Student: A tyrosine stands out on a loop near the end of the target chain. The target is ribosomal RNA large subunit methyltransferase H from Betaproteobacteria, possibly just one domain, and the binder is a 93-residue minibinder.

Target: MIIKIISIGSQPNKEINHLIDSYSHKVSAYSKIEWINLQLKSKDNNIKFKKELESRNILSKIDSNAFVISLDEKGQTFSSVEMSQKLEKIMLNHSKINFIIGGADGLDQAVLDKSNLVMSLSNLTLPHQLVKVFLIEQIYRSYSIINNLPYHRE

Starting binder: GYDKAFELLETIFPNLDFDEEDKEEIREDLAQEADEFLEEEAEDDDGEYDEDEIEFVFILLAFIVIFRFLKDRGDPEKLEKFLKFLNRFFNDN

A model of the two together, with the target as the first chain:
């Protein structure tokens, strides 16, 4: 199993990155984890052009035959148990999962159209700095539920 | 080691109207996450965090624990209040 996480934007601070690395290491017991962070330099403040550039770079990093999950505020929400069940079903038929985290202005329709699932971590905007660490923690929690580990409650 | 993270919880708890059972569960989860972090740091040859950095990590762990708890309970009103707090916290940095 390979989990690839494609994200747009600057890196978060040292402490948030350390927690991302800590949870990624825990996930690595179950699957190979790949992080791809795209820091796109745009000379133009046009949001439409910036999102189009982000979309092209994201689409170039998506694996063929991967199950593609885009994070978007309008996506489907899951509890930890529901997310673990969803991921377990996906893993029966796919050896690769690609998660996509857009920039501050969200994801373009071209990326959403490529997605097999559009998921939301919450119906409200998360601080962008926390999206990566919240996602990787939920992936680890999903694995701990699937494998009946003591990390989850009960 | 966890003093400021637990102080932050005591600031957050009244604003989000947690009952005592929920508060205790959140405190236990935070203590577990913090202990696991400290064990990992003790095993790292090059990883030394100063006191302020460790303290901030525990604050981040508190945010993770509360987010997870509220997301799993399906309480959208409390989750909304917490996310507004988080956005203020990171926008005021």
């Amino acid at each position: 199993m390979i989990i690839k996480i494609i994200s747009i934007g600057s890196q978060p601070n040292k402490e948030i990155n350390h927690l991302i690395d800590s949870y990624s290491h825990k996930v690595s017991a179950y699957s190979k984890i790949e992080w791809i962070n795209l820091q796109l330099k745009s000379k133009d403040n046009n949001i439409k052009f910036k999102k189009e550039l982000e979309s092209r770079n994201i689409l170039s990093k998506i694996d063929s035959n991967a199950f593609v999950i885009s994070l978007d505020e309008k996506g489907q929400t899951f509890s930890s148990v529901e997310m673990s069940q969803k991921l377990e079903k996906i893993m029966l038929n796919h050896s690769k999962i690609n998660f996509i985290i857009g920039g501050a202005d969200g994801l373009d329709q071209a990326v959403l159209d490529k997605s097999n699932l559009v998921m939301s971590l919450s119906n409200l905007t998360l601080p962008h700095q926390l999206v990566k660490v919240f996602l990787i923690e939920q992936i680890y929690r999903s694995y701990s539920i699937i494998n009946n580990l003591p990390y989850h409650r009960e | 080691g966890y003093d400021k993270a637990f102080e932050l919880l005591e600031t957050i708890f009244p604003n989000l109207d947690f009952d005592e059972e929920d508060k205790e569960e959140i405190r236990e989860d935070l203590a577990q996450e913090a202990d696991e972090f400290l064990e990992e740091e003790a095993e790292d040859d090059d990883g030394e965090y100063d006191e302020d950095e460790i303290e901030f990590v525990f604050i981040l762990l508190a945010f993770i624990v509360i987010f997870r708890f509220l997301k799993d309970r399906g309480d959208p009103e409390k989750l909304e209040k917490f996310l507004k707090f988080l956005n203020r916290f990171f926008n005021d940095n």

Tutor: That is the target's Y151, at a site combining greasy side chains with charged ones. All structures and outcomes here are computed predictions about the interface, not measurements. Each trial is compared with the template, the best design so far, and its edits are kept only if it ranks higher.

Student: The first trial edits the binder: E to D at position 40 and F to A at position 69. E40 hydrogen-bonds to the target's S22 and forms a salt bridge with its K26; F69 has no lasting contact.

Tutor: The ranking holds level. The shorter D40 hardly reaches either partner, so those bonds seem dispensable.

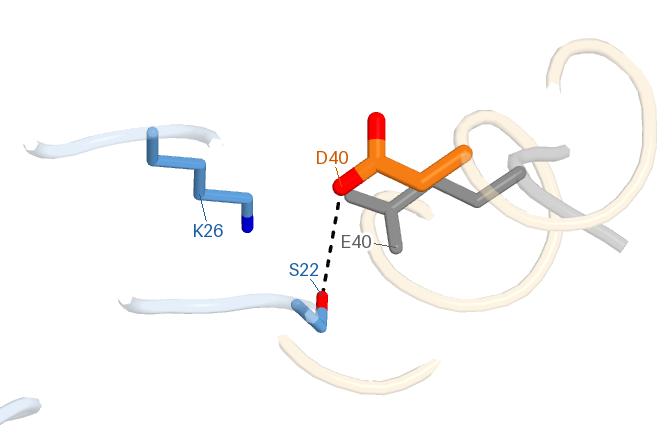
E to D at position 40 beside target S22 and K26, with the old side chain gray, the new orange and target residues blue. Throughout, dashed lines are the polar contacts of just the one model drawn; the text counts only contacts that most of the models share.

Student: Next come Y to L at position 49, F to Y at position 63 and I to V at position 64. Loop residue Y49 lies against target K14 and H18, hydrogen-bonding to the latter. On helix 3, F63 grazes target F134, and I64 meets F134 and E137.

Tutor: It ranks about the same. L49 loses the hydrogen bond, but all three keep their neighbors, and the binder gains contacts with K14.

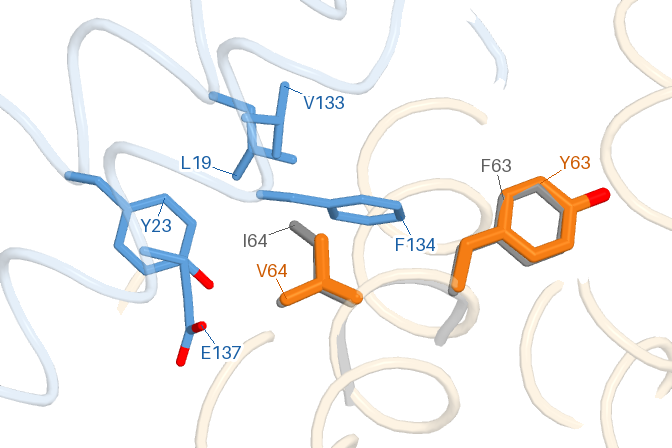
I to V at position 64 and F to Y at position 63, near target Y23, F134 and E137.

Student: What about L to M at positions 61 and 86? L61 touches target L19, and L86, on helix 4, touches target P127.

Tutor: That is less likely to bind, by the model. M61 keeps L19, while M86 adds target L130 and F134. The contacts don't explain the drop, though flexible methionines may fit less firmly.

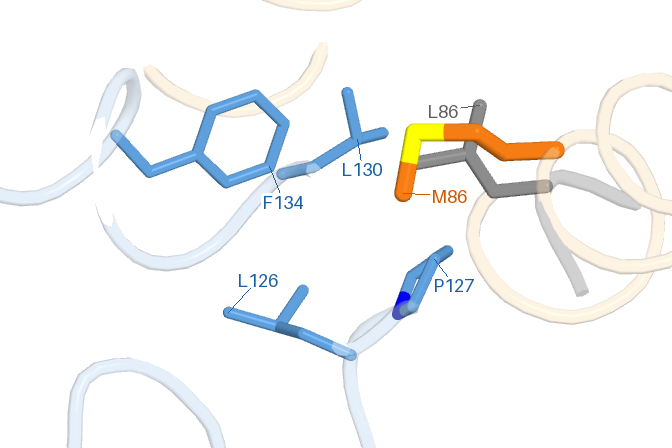
L to M at position 86, with target P127, L130 and F134.

Student: Now Y to L at position 49 returns, with D to A at position 52 and F to Y at position 56. D52 has no regular partner, and F56 rests on target E15.

Tutor: This ranks higher and becomes the template. L49 and Y56 keep their neighbors, and A52 stays clear. Binder E48's backbone bonds to K14, and binder E53 settles against K14 and E15. Since L49 appeared in a level trial, the other edits may matter, perhaps by removing negative charge near E15, but neither is isolated.

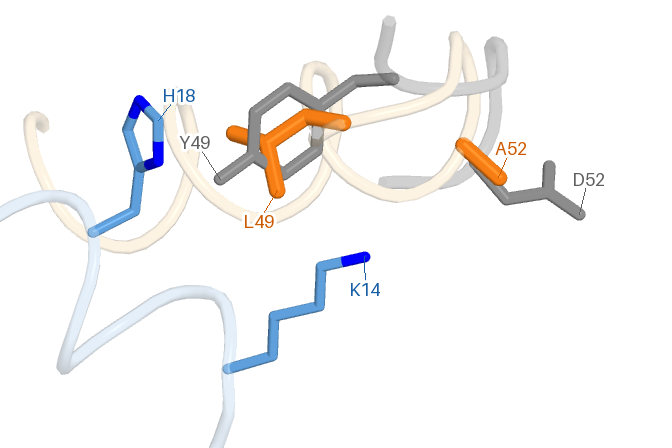
Y to L at position 49 and D to A at position 52, with target K14 and H18.

Student: Then N to H at position 87 and F to L at position 90? N87 bonds to target T125's backbone and touches P127; F90 covers target P127, Q129 and L130.

Tutor: The ranking is essentially unchanged. H87 preserves both interactions, and L90 gives up only Q129.

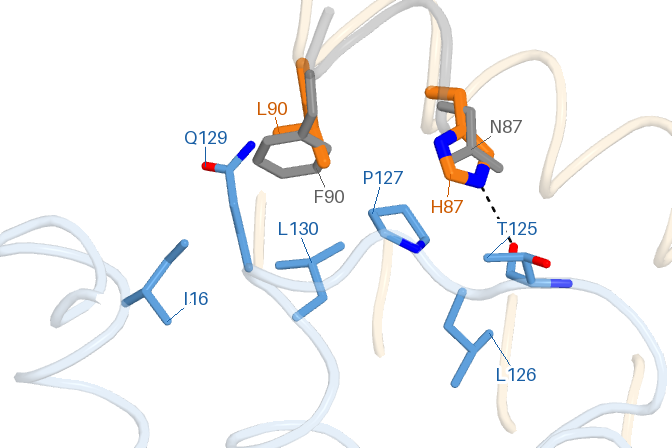
N to H at position 87 and F to L at position 90, near target T125, P127 and L130.

Student: Take E to M at position 33, L to F at position 60 and L to E at position 86. E33, on helix 2, hydrogen-bonds to target Y23 and Y151. L60 sits against target E15, I16 and L19, and L86 now touches P127 and L130.

Tutor: By the model, this is far less likely to bind. M33 loses the hydrogen bonds, F60 adds L130, and E86 loses it. Binder R68 also lets go of E137 and Y151. A charge on a greasy patch or crowding by the ring could be responsible.

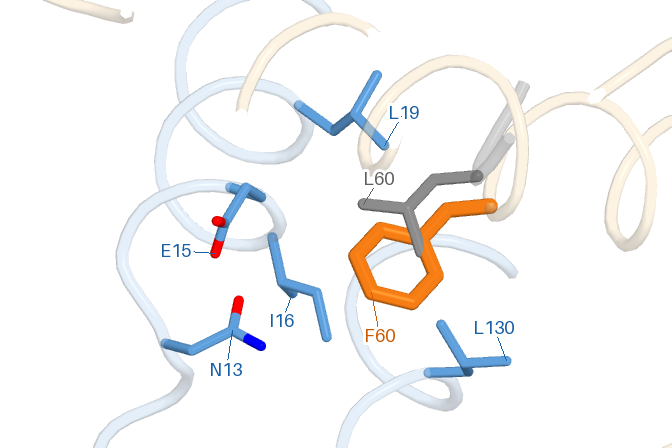
L to F at position 60, among target E15, I16, L19 and L130.

Student: How about I to V at position 12 and K to S at position 71? I12 is off the interface; K71 bonds to target Q138 and the backbone of target F78.

Tutor: It ranks much as the template does. S71 loses both bonds, but binder R68 picks up Q138, possibly compensating.

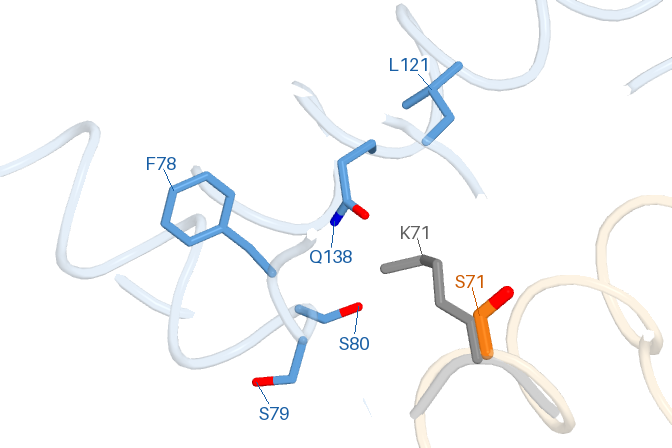
K to S at position 71, with target F78 and Q138.

Student: Next are E to L at position 33, E to R at position 40 and L to Q at position 86. The old residues meet the target's tyrosines, S22, and P127 with L130, respectively.

Tutor: It ranks far lower. L33 touches Y151 without hydrogen bonding, R40 lies against S22 and target H25, and Q86 keeps its neighbors. Both large drops pair a greasy position 33 with a polar position 86, so either could be at fault.

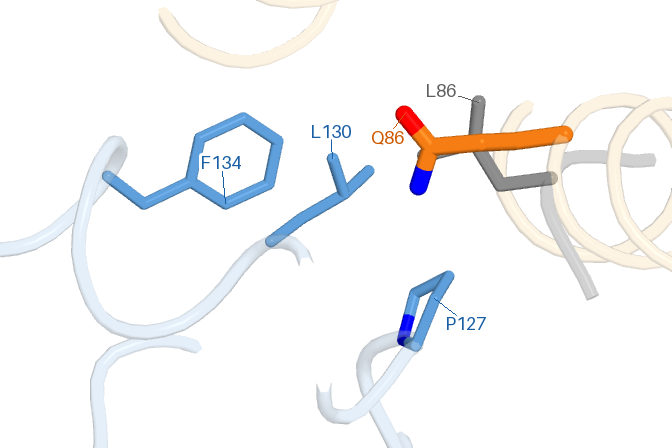
L to Q at position 86, beside target P127, L130 and F134.

Student: And E to R at position 41, L to G at position 60 and L to R at position 83? E41 bonds to H18, L60 covers I16 and L19, and L83 touches target L124.

Tutor: The model finds binding less likely. R41 loses H18, G60 scarcely reaches the target, and R83 shifts to T125. Removing leucines from hydrophobic surfaces is a plausible cause, though the edits are entangled.

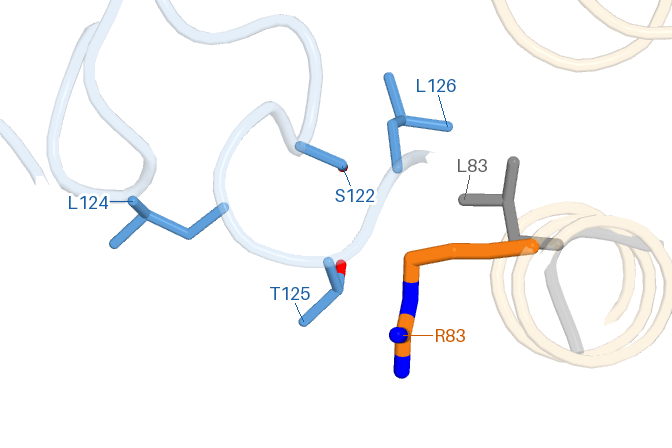
L to R at position 83, near target L124 and T125.

Student: Consider V to I at position 57 and R to V at position 68. V57 touches E15 and L19. R68 forms a salt bridge with E137, bonds to Y151 and lies against target R141.

Tutor: This is more likely to bind, by the model, and becomes the template. I57 adds H18, V68 keeps only R141, and binder I64 gains Y23. Fuller packing and relief of repulsion between the arginines may outweigh the lost bonds, but neither edit is tested alone.

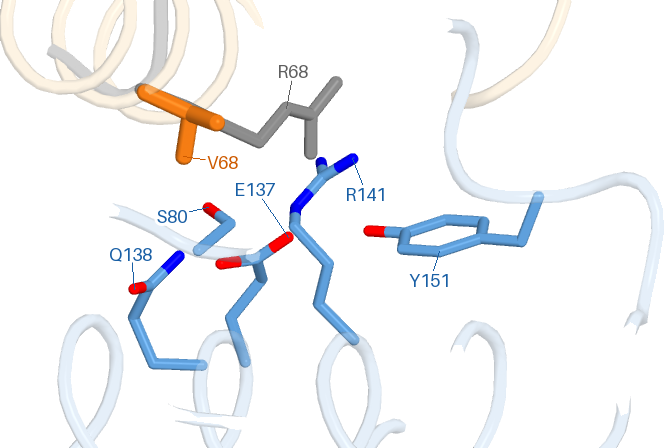
R to V at position 68, with target E137, R141 and Y151.

Student: What of E to G at position 51, I to T at position 64 and N to Q at position 87? E51 has no stable contact, I64 meets Y23, F134 and E137, and N87 holds T125's backbone.

Tutor: There is no clear change in rank. T64 loses only Y23, and Q87 keeps the backbone bond, which apparently accepts several donors.

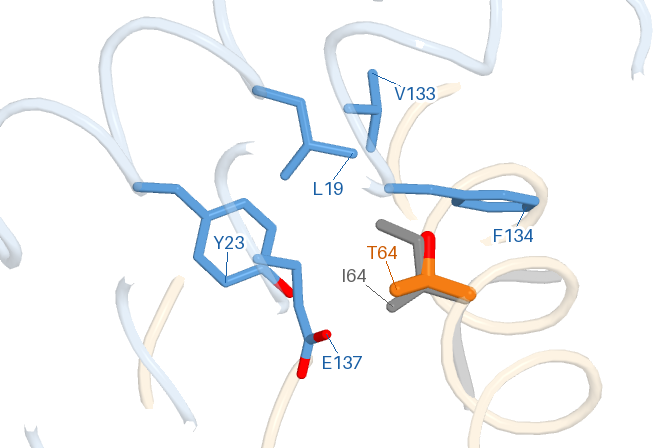
I to T at position 64, near target Y23, F134 and E137.

Student: Now Y to N at position 56 and D to H at position 72. Y56 rests on E15, and D72 bonds to the side chain and backbone of target S80.

Tutor: The design ranks lower. N56 gains a hydrogen bond to E15, but H72 leaves S80, and binder E28 loses a salt bridge with target R153. Aspartate suits backbone amides and hydroxyls, so its loss may hurt, as may losing the ring at 56.

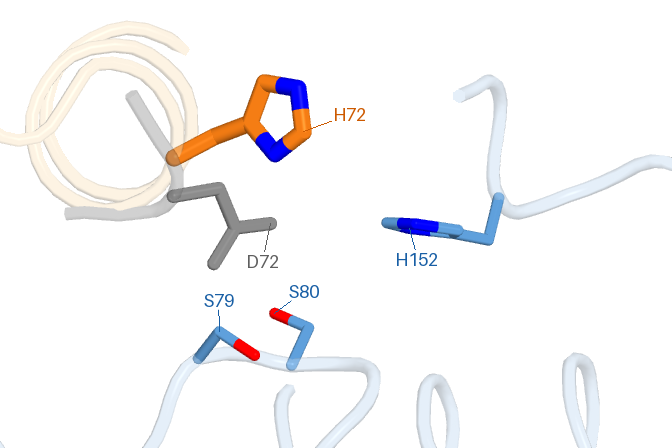
D to H at position 72, with target S79, S80 and H152.

Student: Then A to L at position 5, E to A at position 80 and F to L at position 90? A5 is off the interface, E80 touches L124, and F90 covers P127, Q129 and L130.

Tutor: Binding looks about as likely, by the model. A80 only brushes L124, and L90 again drops Q129, suggesting that the ring is optional.

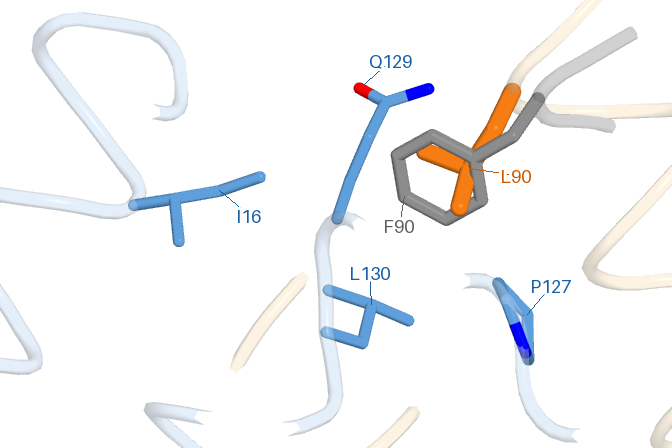
F to L at position 90, beside target P127, Q129 and L130.

Student: Next, Y to F at position 2, D to E at position 46 and E to S at position 53. Only E53 contacts the target, pairing with K14 while close to like-charged E15.

Tutor: It ranks alongside the template. S53 trades the salt bridge for a hydrogen bond to E15, so lost attraction and lost repulsion may cancel.

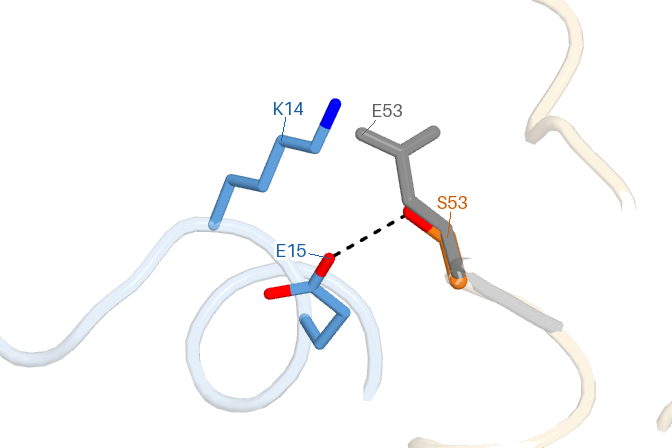
E to S at position 53, with target K14 and E15.

Student: And E to N at position 33, E to N at position 41 and E to Q at position 80? They currently meet Y23 and Y151, H18, and L124, respectively.

Tutor: The ranking stays about even. N41 and Q80 keep their partners, while N33 hardly touches the tyrosines. Losing those hydrogen bonds therefore probably doesn't explain the earlier large drops by itself.

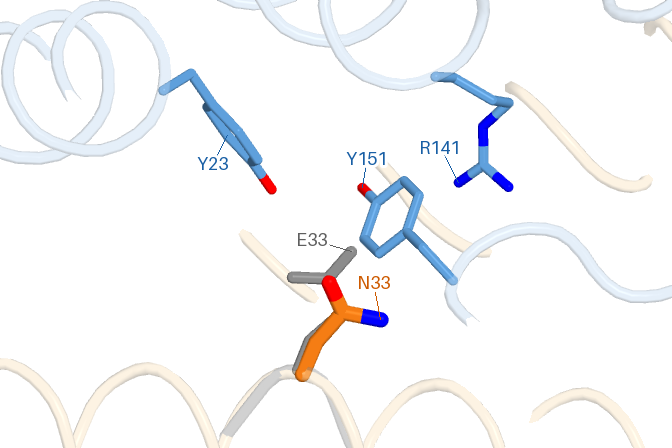
E to N at position 33, near target Y23, R141 and Y151.

Student: Which design is best overall?

Tutor: The template carrying L49, A52, Y56, I57 and V68. It ranks far higher than the start, with a confidently predicted interface.

Final binder: GYDKAFELLETIFPNLDFDEEDKEEIREDLAQEADEFLEEEAEDDDGELDEAEIEYIFILLAFIVIFVFLKDRGDPEKLEKFLKFLNRFFNDN

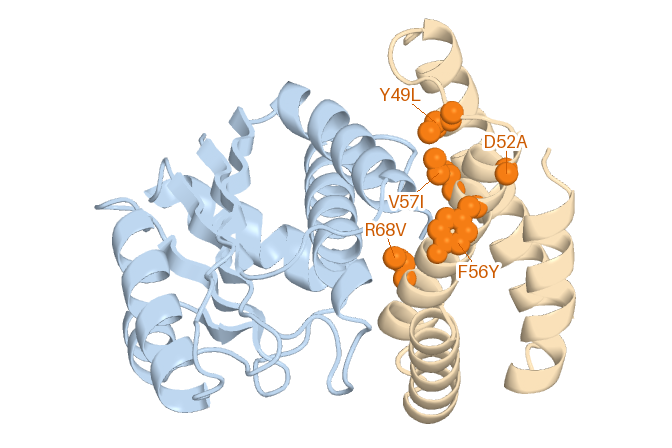
The final complex, with the target pale blue, the binder pale orange and side chains that differ from the start as orange spheres.

Student: So what does this target want?

Tutor: The predictions favor hydrophobic packing: binder I57, L60 and L61 around target L19, I64 and F67 against F134, and L83 and L86 along the L124 to P127 loop. They also favor a small uncharged residue at 68 beside R141, a ring at 56, aspartate at 72 facing S80, and a hydrogen-bond donor at 87. Binder positions 53, 71, 80 and 90 look tolerant.

They disfavor replacing L60 or L86, a greasy residue at 33, and arginine at 83. Every trial combines edits, so these preferences remain inferences.